Changes to a minibinder against a DUF3368 domain-containing protein from Thermoprotei

Target sequence: MRRAVVNSSPLIYLSKIHALHLLTRVFDEVLIPQAVYGEVVSRGLERGYRDAVRVKEAVERGEILVQDAPQREVERILRNFPELDPGEAEVLALALRLGATVVVDERAARLAARSLGLEPHGTLYILIAATKRKVIDAEEALKMLDKLVNENFRVSAEVLRKARAELEALVKEG

Starting binder sequence: DLNPTEEEADKAFEVSAKFSEDFVEKHGYTPEAMRKEFKKQLAKSKYTKRQKRVYLKAMNPVFEILGLPPIKSSEVVQ

Co-folded model of the target and the binder:
């Protein structure tokens, strides 16, 4: 059973490009802590964002589970990694409790996850993994990558280049 | 009185991340064994006394989060 705890950025961007469903095709269980739900859904609904509506609906359908992070561990993380925001700390704390993969885009959060022995991945990994599992074909994944760029998804040029190259290689395979 | 520079702290954080990642890939998720291996590698390393203290400052927070005791300077600096 492969579980993932997902941060705000991957939720927002996958929802913006209508690819939120890929999370449940890549992972057997998809969880978010309360802070991430509040940031993405509660604040997004106040601002009328359609991506927030889609995330809320996924939670209502049981495709994304909201689960409280263990607050003692959250406090330890924030004390020891003060550059992380509370949502990131909740993601890491919940993932430690569950032995889950973390889906986070921010460099500091990814480095903290690695230091803790967790397996971090970003939004682009979801596209690549879904393609390797034949959930989408590589041409579809490349179009989704373009949509992420058009939505101002921020990632280093090196990470973007690597992701594109990997997807292009998968086009050749099939 | 240890005050790492920003460059020292950033490097130590990346080294800590690399160590934990490599350890878990090779041995699986075993925090107690990870701490023991980190202590052993750091004690045997050719790093300076200052470098060892900087790496401890970066990695002991990880052990705290994982519910493990910190590694004392005296155990690795010689």

All structures and outcomes described here were computed, and none was measured in an experiment.

Mutant 1. E64N improved the modelled interface relative to the starting binder. In the binder's third helix, E64 had formed a salt bridge with target R79 and a hydrogen bond with target N80. The shorter, neutral asparagine gave up the salt bridge, kept the hydrogen bond and settled against N80, while binder D10 gained a salt bridge to target R107. A close fit between two amides may have been worth more than an exposed charge pair. This mutant became the reference.

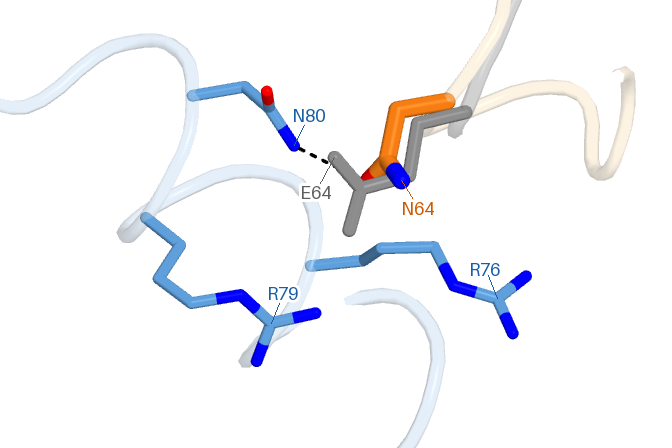
E64N beside target R76, R79 and N80, with the old side chain in gray, the new one in orange and target residues in blue. Each close-up shows one of several predicted models, with close polar atoms joined by dashes; some don't hold up in repeat predictions, and the text doesn't count them.

Mutant 2. E14D+N64M was predicted to impair binding severely. In the first helix, binder E14 had paired with target R107 and rested against L111, while binder N64 had hydrogen-bonded to target N80. Aspartate has a shorter reach than glutamate, and methionine lacks the amide, so either change could have been costly. The mutant could not be placed reliably on the target, and the reference stayed.

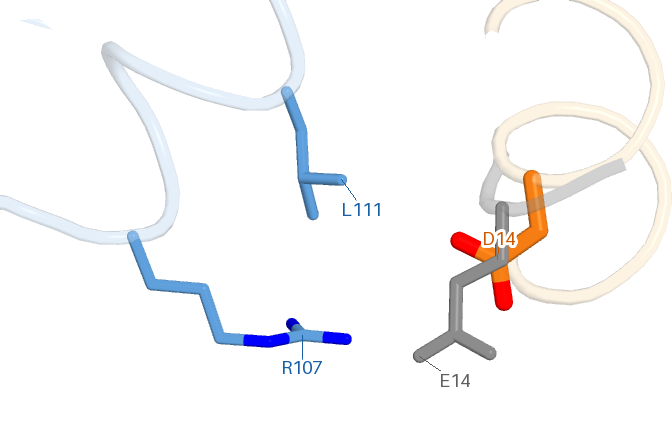
E14D with target R107 and L111.

Mutant 3. With Y29F+I65V, the modelled interface improved. Binder Y29, in a loop, had hydrogen-bonded to the backbone of target L116. Phenylalanine lost that bond but kept the contact with target G117 and added a hydrophobic one with L96. In the third helix, valine met the same target residues as isoleucine had: R76, I77, N80, F81 and L116. Binder E14 gained a salt bridge to target R114, while D10 lost its bridge and F13 drew away from target F81 and A112. Better nonpolar packing may explain the gain, though neither change was tested alone. Both entered the reference.

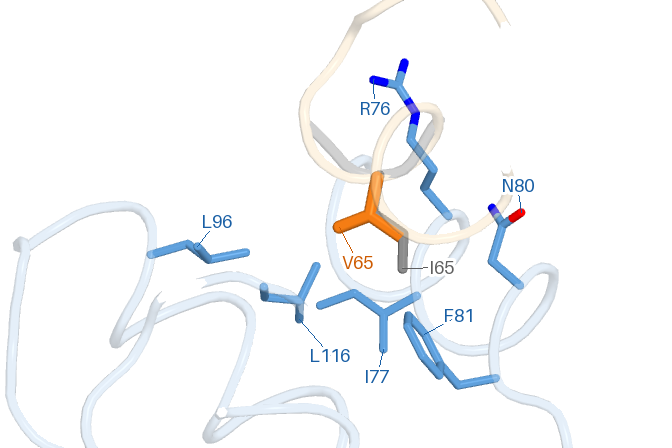
I65V among target R76, I77, N80, F81, L96 and L116.

Mutant 4. K18D+V62Y+V65D made the modelled interface deteriorate sharply, and the reference was kept. Binder K18 had only grazed target R114, but V62 had lain against target S115 and L116, and V65 had occupied the largely hydrophobic patch around I77, F81 and L116. No dependable placement emerged to show new contacts. Burying a carboxylate at 65 would be expensive, and a tyrosine at 62 may have been too large.

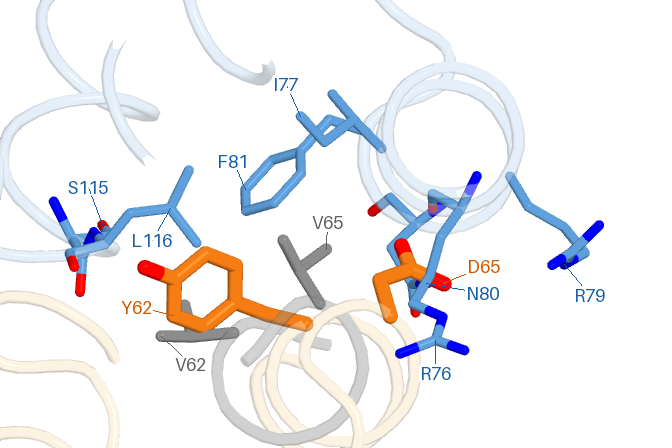
V62Y and V65D, laid onto the earlier design's pose, with target R76, I77, R79, N80, F81, S115 and L116.

Mutant 5. For F29W+V62S+L66V, the prediction was a large loss of binding. The binder's tryptophan touched target L96 and L116 but left G117. Serine at 62 traded valine's packing for hydrogen bonds to target S115, including its backbone. Valine at 66 no longer reached target L116 and merely brushed R76. The new hydrogen bonds apparently could not make up for the thinner hydrophobic cover from the third helix. None of the changes was retained.

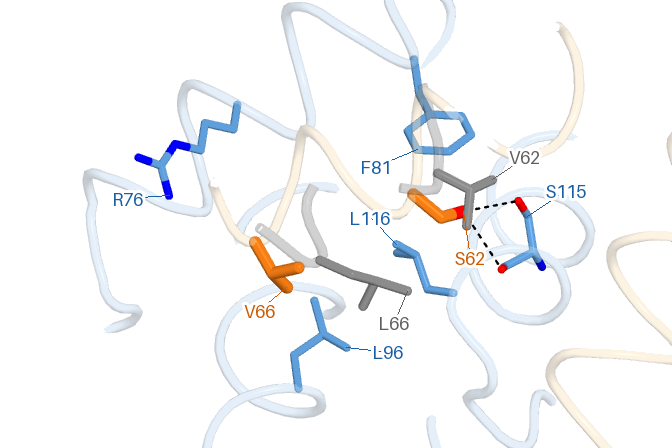
V62S and L66V with target R76, F81, L96, S115 and L116.

Mutant 6. K18D+E21S+N64S left the modelled interface essentially unchanged. On the binder's first helix, E21 and E14 both lost their salt bridges to target R114, but the new D18 formed one, and S21 still touched that arginine. Serine at 64 preserved the hydrogen bond to target N80, with less packing than asparagine, and binder D10 and F13 recovered their earlier contacts. This suggested that R114 could accept an acidic partner from more than one turn of the helix. The reference stood.

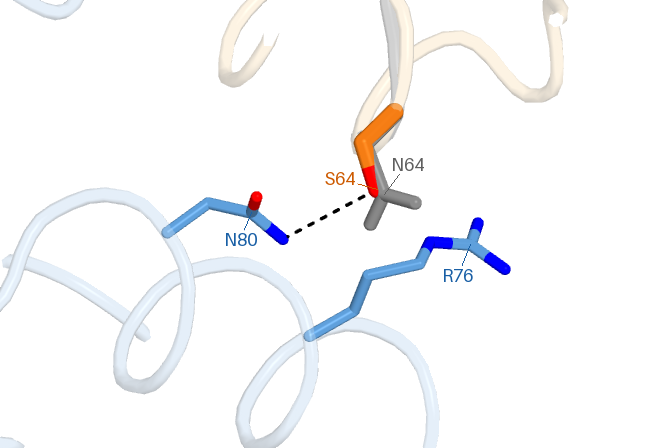
N64S with target R76 and N80.

Mutant 7. P61D+N64K was predicted to impair binding greatly. Binder P61 and N64 had both rested against target N80, with N64 also touching R76. The mutant's position on the target was too uncertain to read contacts from. Lysine would bring positive charge close to target R76 and R79, and aspartate would replace a rigid nonpolar ring with a charge; either might have disturbed the fit. Both changes were dropped.

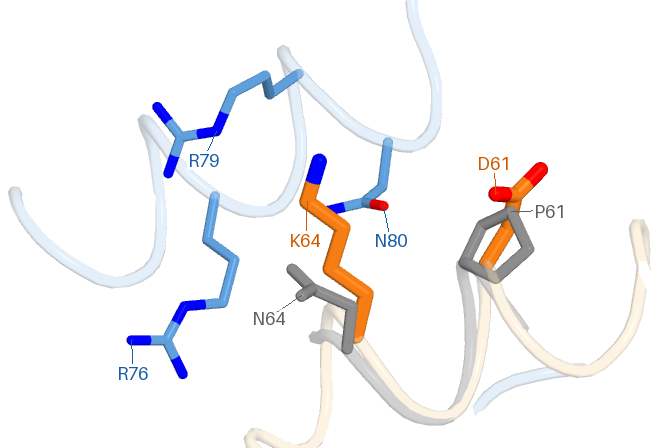
N64K and P61D, laid onto the earlier design's pose, with target R76, R79 and N80.

Mutant 8. Under A17K+G67T, the modelled interface deteriorated badly. Binder A17 had sat against target R114, while G67, in the loop after the third helix, had only skimmed target R76. No trustworthy arrangement of the complex was found. A long, positive lysine probably suited neither the space nor the charge beside R114, although replacing a flexible loop glycine could also have mattered. The reference did not change.

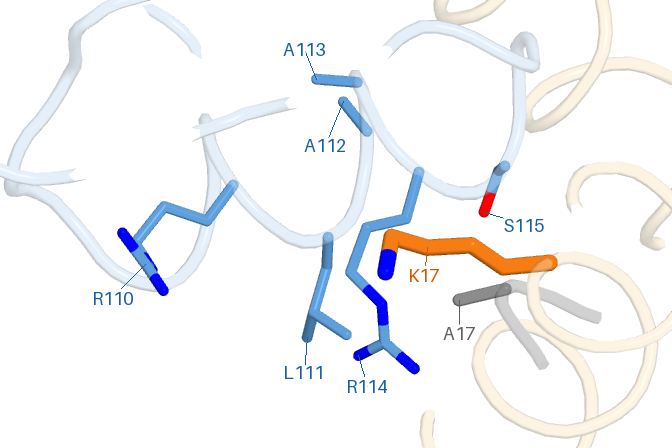
A17K, laid onto the earlier design's pose, with target R110, L111, A112, A113, R114 and S115.

Mutant 9. N64G on its own was predicted to impair binding. With no side chain, binder position 64 lost its hydrogen bond to target N80 and most of its contact with R76 and N80. Binder P61 gained contact with target F81, but F29 lost G117, V65 lost R76 and L66 lost L116. Glycine also tends to destabilize helices, which may explain why the loosening spread. Asparagine stayed in the reference.

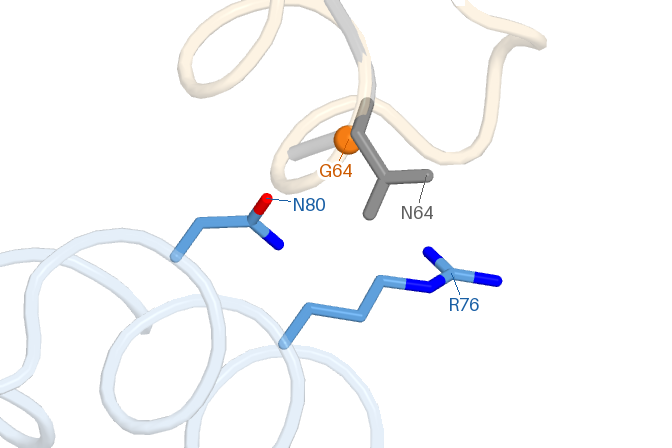
N64G with target R76 and N80.

Mutant 10. V65L+L66W+G67W brought a steep deterioration of the modelled interface. Binder V65 had fitted among target R76, I77, N80, F81 and L116, with L66 also against L116 and G67 at the rim. All three replacements added bulk around the end of the third helix, and the mutant found no well-defined seat. Crowding was a plausible cause, even with hydrophobic side chains. The reference was retained.

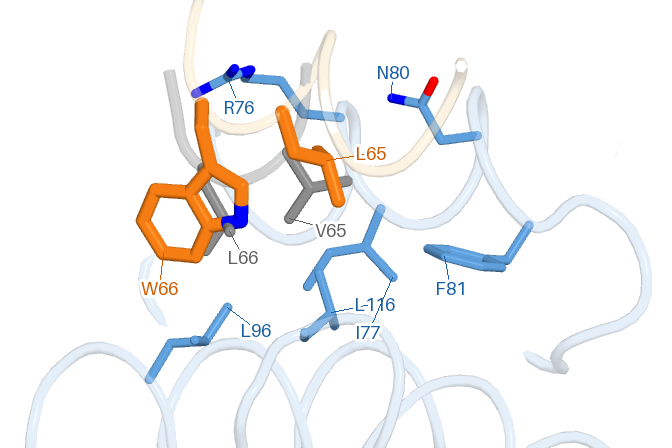
V65L and L66W with target R76, I77, N80, F81, L96 and L116.

Mutant 11. A17V+P61V+V62I was predicted to impair binding substantially and was set aside. The binder's V17 touched target S115 as well as R114, V61 still met N80, and I62 still met S115 and L116. Elsewhere, binder F13 and E21 gained packing, but E14 lost its bridge to target R114, N64 its packing with N80, and V65 its contact with R76. Branched side chains may have nudged the helices out of place, but these modest shifts did not clearly account for so large a decline.

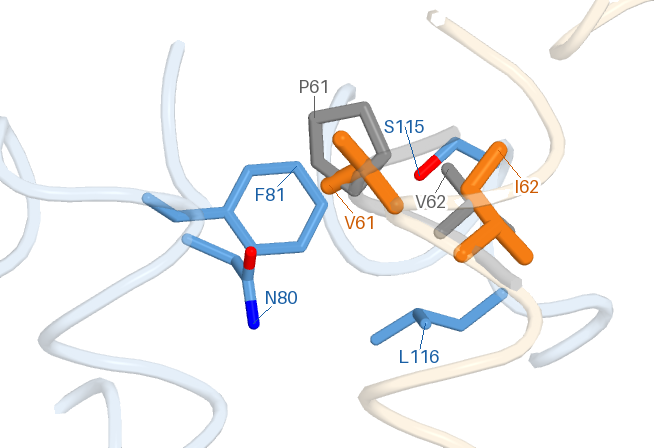
V62I and P61V with target N80, F81, S115 and L116.

Mutant 12. The modelled interface deteriorated markedly with F13L+K18A+V65A. Binder F13 and K18 had been marginal contacts; L13 made no consistent contact, and A18 stayed at the fringe of target R114. The bigger difference was at binder position 65, where alanine held none of valine's contacts, and the binder shifted on the target. A methyl group was probably too small to anchor the third helix. The reference remained in place.

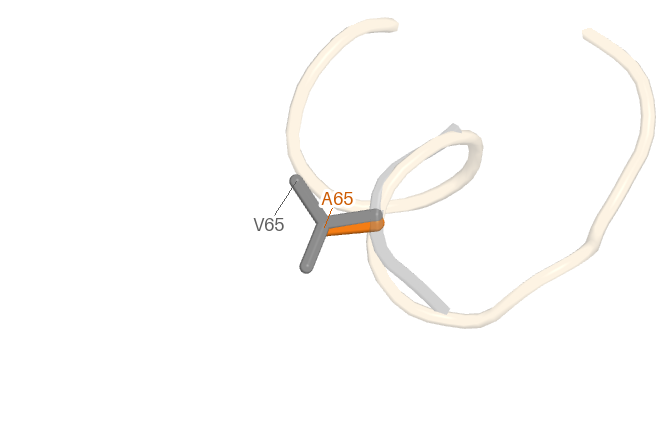
V65A, with the old binder laid onto the new pose and no target residue close enough to be drawn.

Mutant 13. A17W alone was predicted to impair binding heavily. Where the binder's alanine had fitted against target R114, tryptophan lay against G117, L118 and E119 instead, and binder E14 lost its salt bridge to R114. The ring seemed too large for the original space, and its new contacts did not compensate. Alanine was kept.

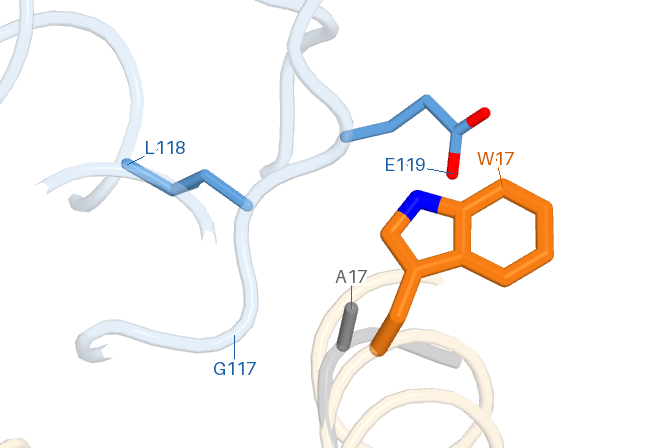
A17W, with the old binder laid onto the new pose, beside target G117, L118 and E119.

Mutant 14. With E21A+V62K+V65I, the modelled interface deteriorated. The binder adopted a different pose, in which A21 had no salt bridge to target R114 and only grazed G99. Binder K62 lay along target L96 and hydrogen-bonded to the backbone of L116. Binder I65 lost target F81 but added E73, L96 and a backbone hydrogen bond to R76. Since the starting binder had accommodated isoleucine here, the lost acid or the lysine seemed the likelier cause. The reference was unchanged.

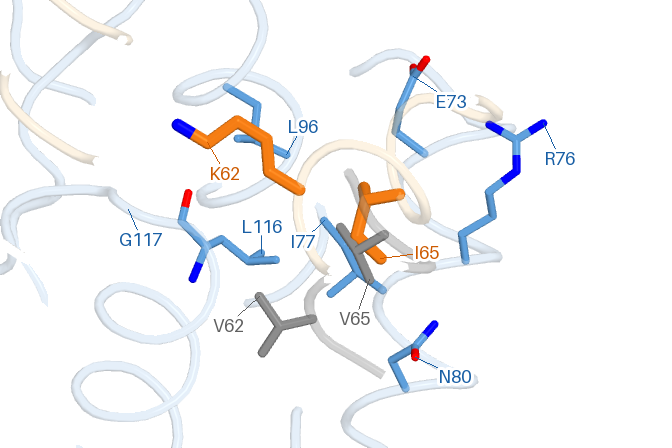
V65I and V62K with target E73, R76, I77, N80, L96, L116 and G117.

Mutant 15. F13L+S16V+M34R was predicted to improve binding. Binder L13 and V16, in the first helix, remained peripheral to target S115, with L13 also brushing L111. In the second helix, M34 had scarcely reached S115, whereas arginine hydrogen-bonded to the backbone of target S115 and L116. These residues end a target helix, where exposed carbonyls suit a positive hydrogen-bond donor. Binder E21 also lay closer against target R114. The arginine offered the clearest explanation, though it was not tested separately. This mutant became the reference.

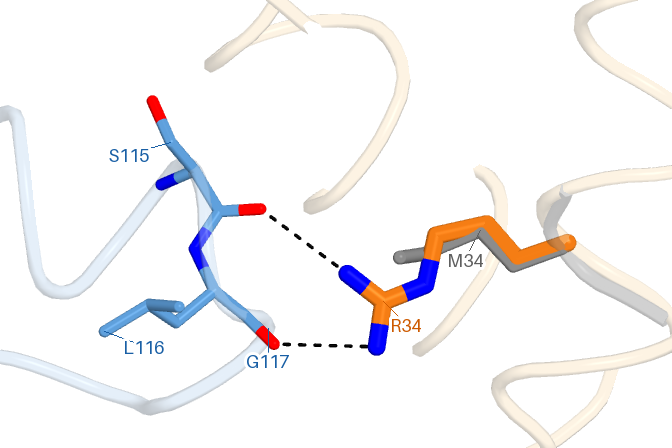
M34R with target S115, L116 and G117.

Mutant 16. L13K made no appreciable difference to the modelled interface. Like leucine, the binder's lysine only skimmed target L111 and S115. It also approached target E83, but formed no salt bridge. Position 13 appeared to lie far enough toward the edge to accept either chemistry, and the reference kept leucine.

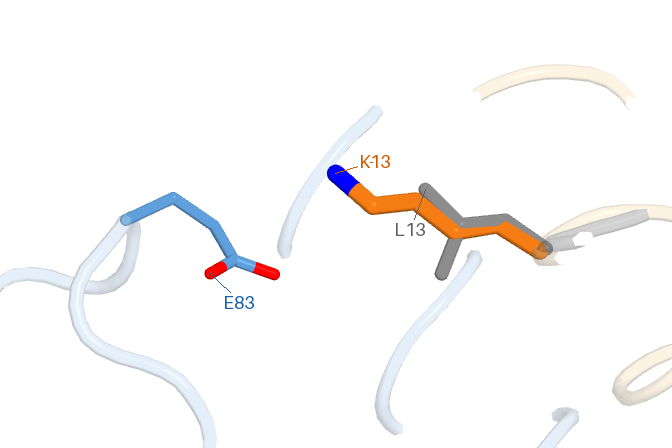
L13K with target E83.

Mutant 17. A17L+K18N+F29R was predicted to impair binding by a wide margin. Binder L17 touched target R114 and S115, N18 had no lasting contact, and R29 lost phenylalanine's packing with L96 and hardly reached G117. Binder V16 gained contact with target S115, but E14 lost its bridge to R114, E21 its packing there, and L66 its contact with L116. Extra bulk at 17 and the missing ring at 29 could both have contributed. The changes were not carried forward.

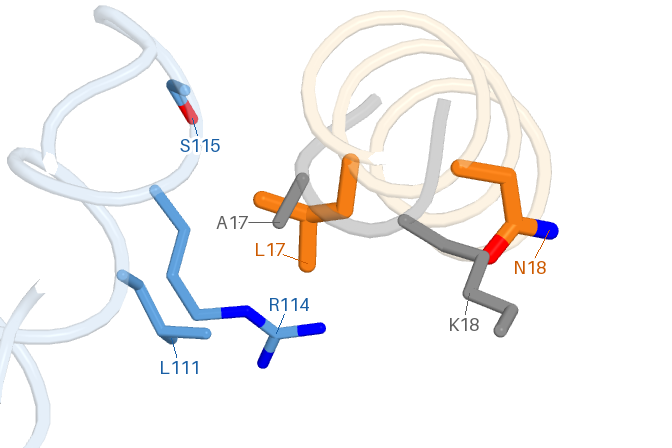
A17L and K18N with target L111, R114 and S115.

Mutant 18. After S20T, the modelled interface was about as good as before. Threonine, like the serine in the binder's first helix, lay against target S115 and hydrogen-bonded to its backbone, so the hydroxyl seemed to be the useful feature. The extra methyl brought no new partner, and binder R34 lost its bond to the S115 backbone. Serine stayed.

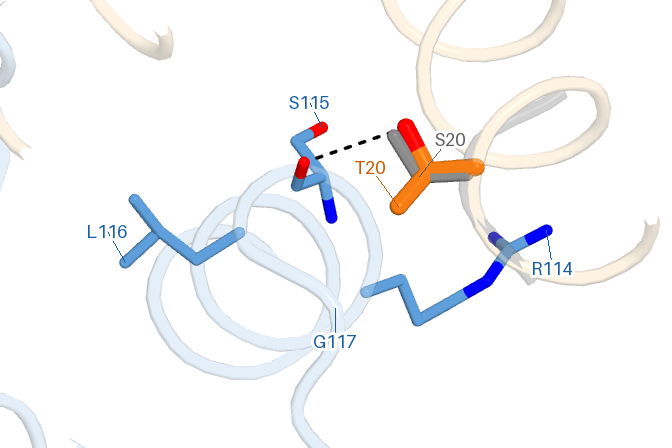
S20T with target R114, S115, L116 and G117.

The best design overall was mutant 15, which carried F13L+S16V+Y29F+M34R+E64N+I65V. Its interface was modelled with confidence and was greatly improved over that of the starting binder.

Final binder sequence: DLNPTEEEADKALEVVAKFSEDFVEKHGFTPEARRKEFKKQLAKSKYTKRQKRVYLKAMNPVFNVLGLPPIKSSEVVQ

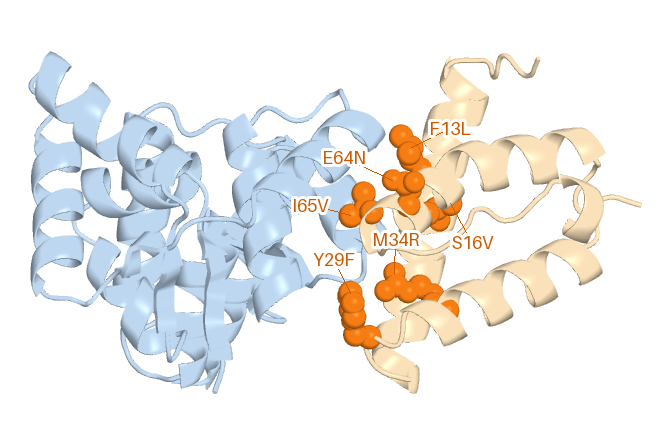
The whole final complex, with the target in pale blue, the binder in pale orange and side chains that differ from the start as orange spheres.

For this target, the predictions favored a closely fitted hydrophobic core. Binder V65 sat among target I77, F81 and L116, supported by V62 and L66 on L116 and by the F29 ring on L96 and G117. Beside it, target N80 was best served by binder P61 and a short hydrogen-bonding side chain at 64, preferably asparagine.

Around target R114, the predictions favored alanine at binder position 17, flanked by acids such as E14 and E21. The backbone of target S115 and L116 suited hydrogen-bond donors: a small hydroxyl at binder position 20 and, probably, arginine at 34. Binder position 13 was comparatively permissive.

The clearest things to avoid were tryptophan at binder position 17 and glycine at 64, each unfavorable by itself. Evidence from combined changes also argued against any other enlargement at 17, charge or too little bulk at 65, long side chains at 64, and replacing V62, L66 or F29 with residues of very different size or polarity.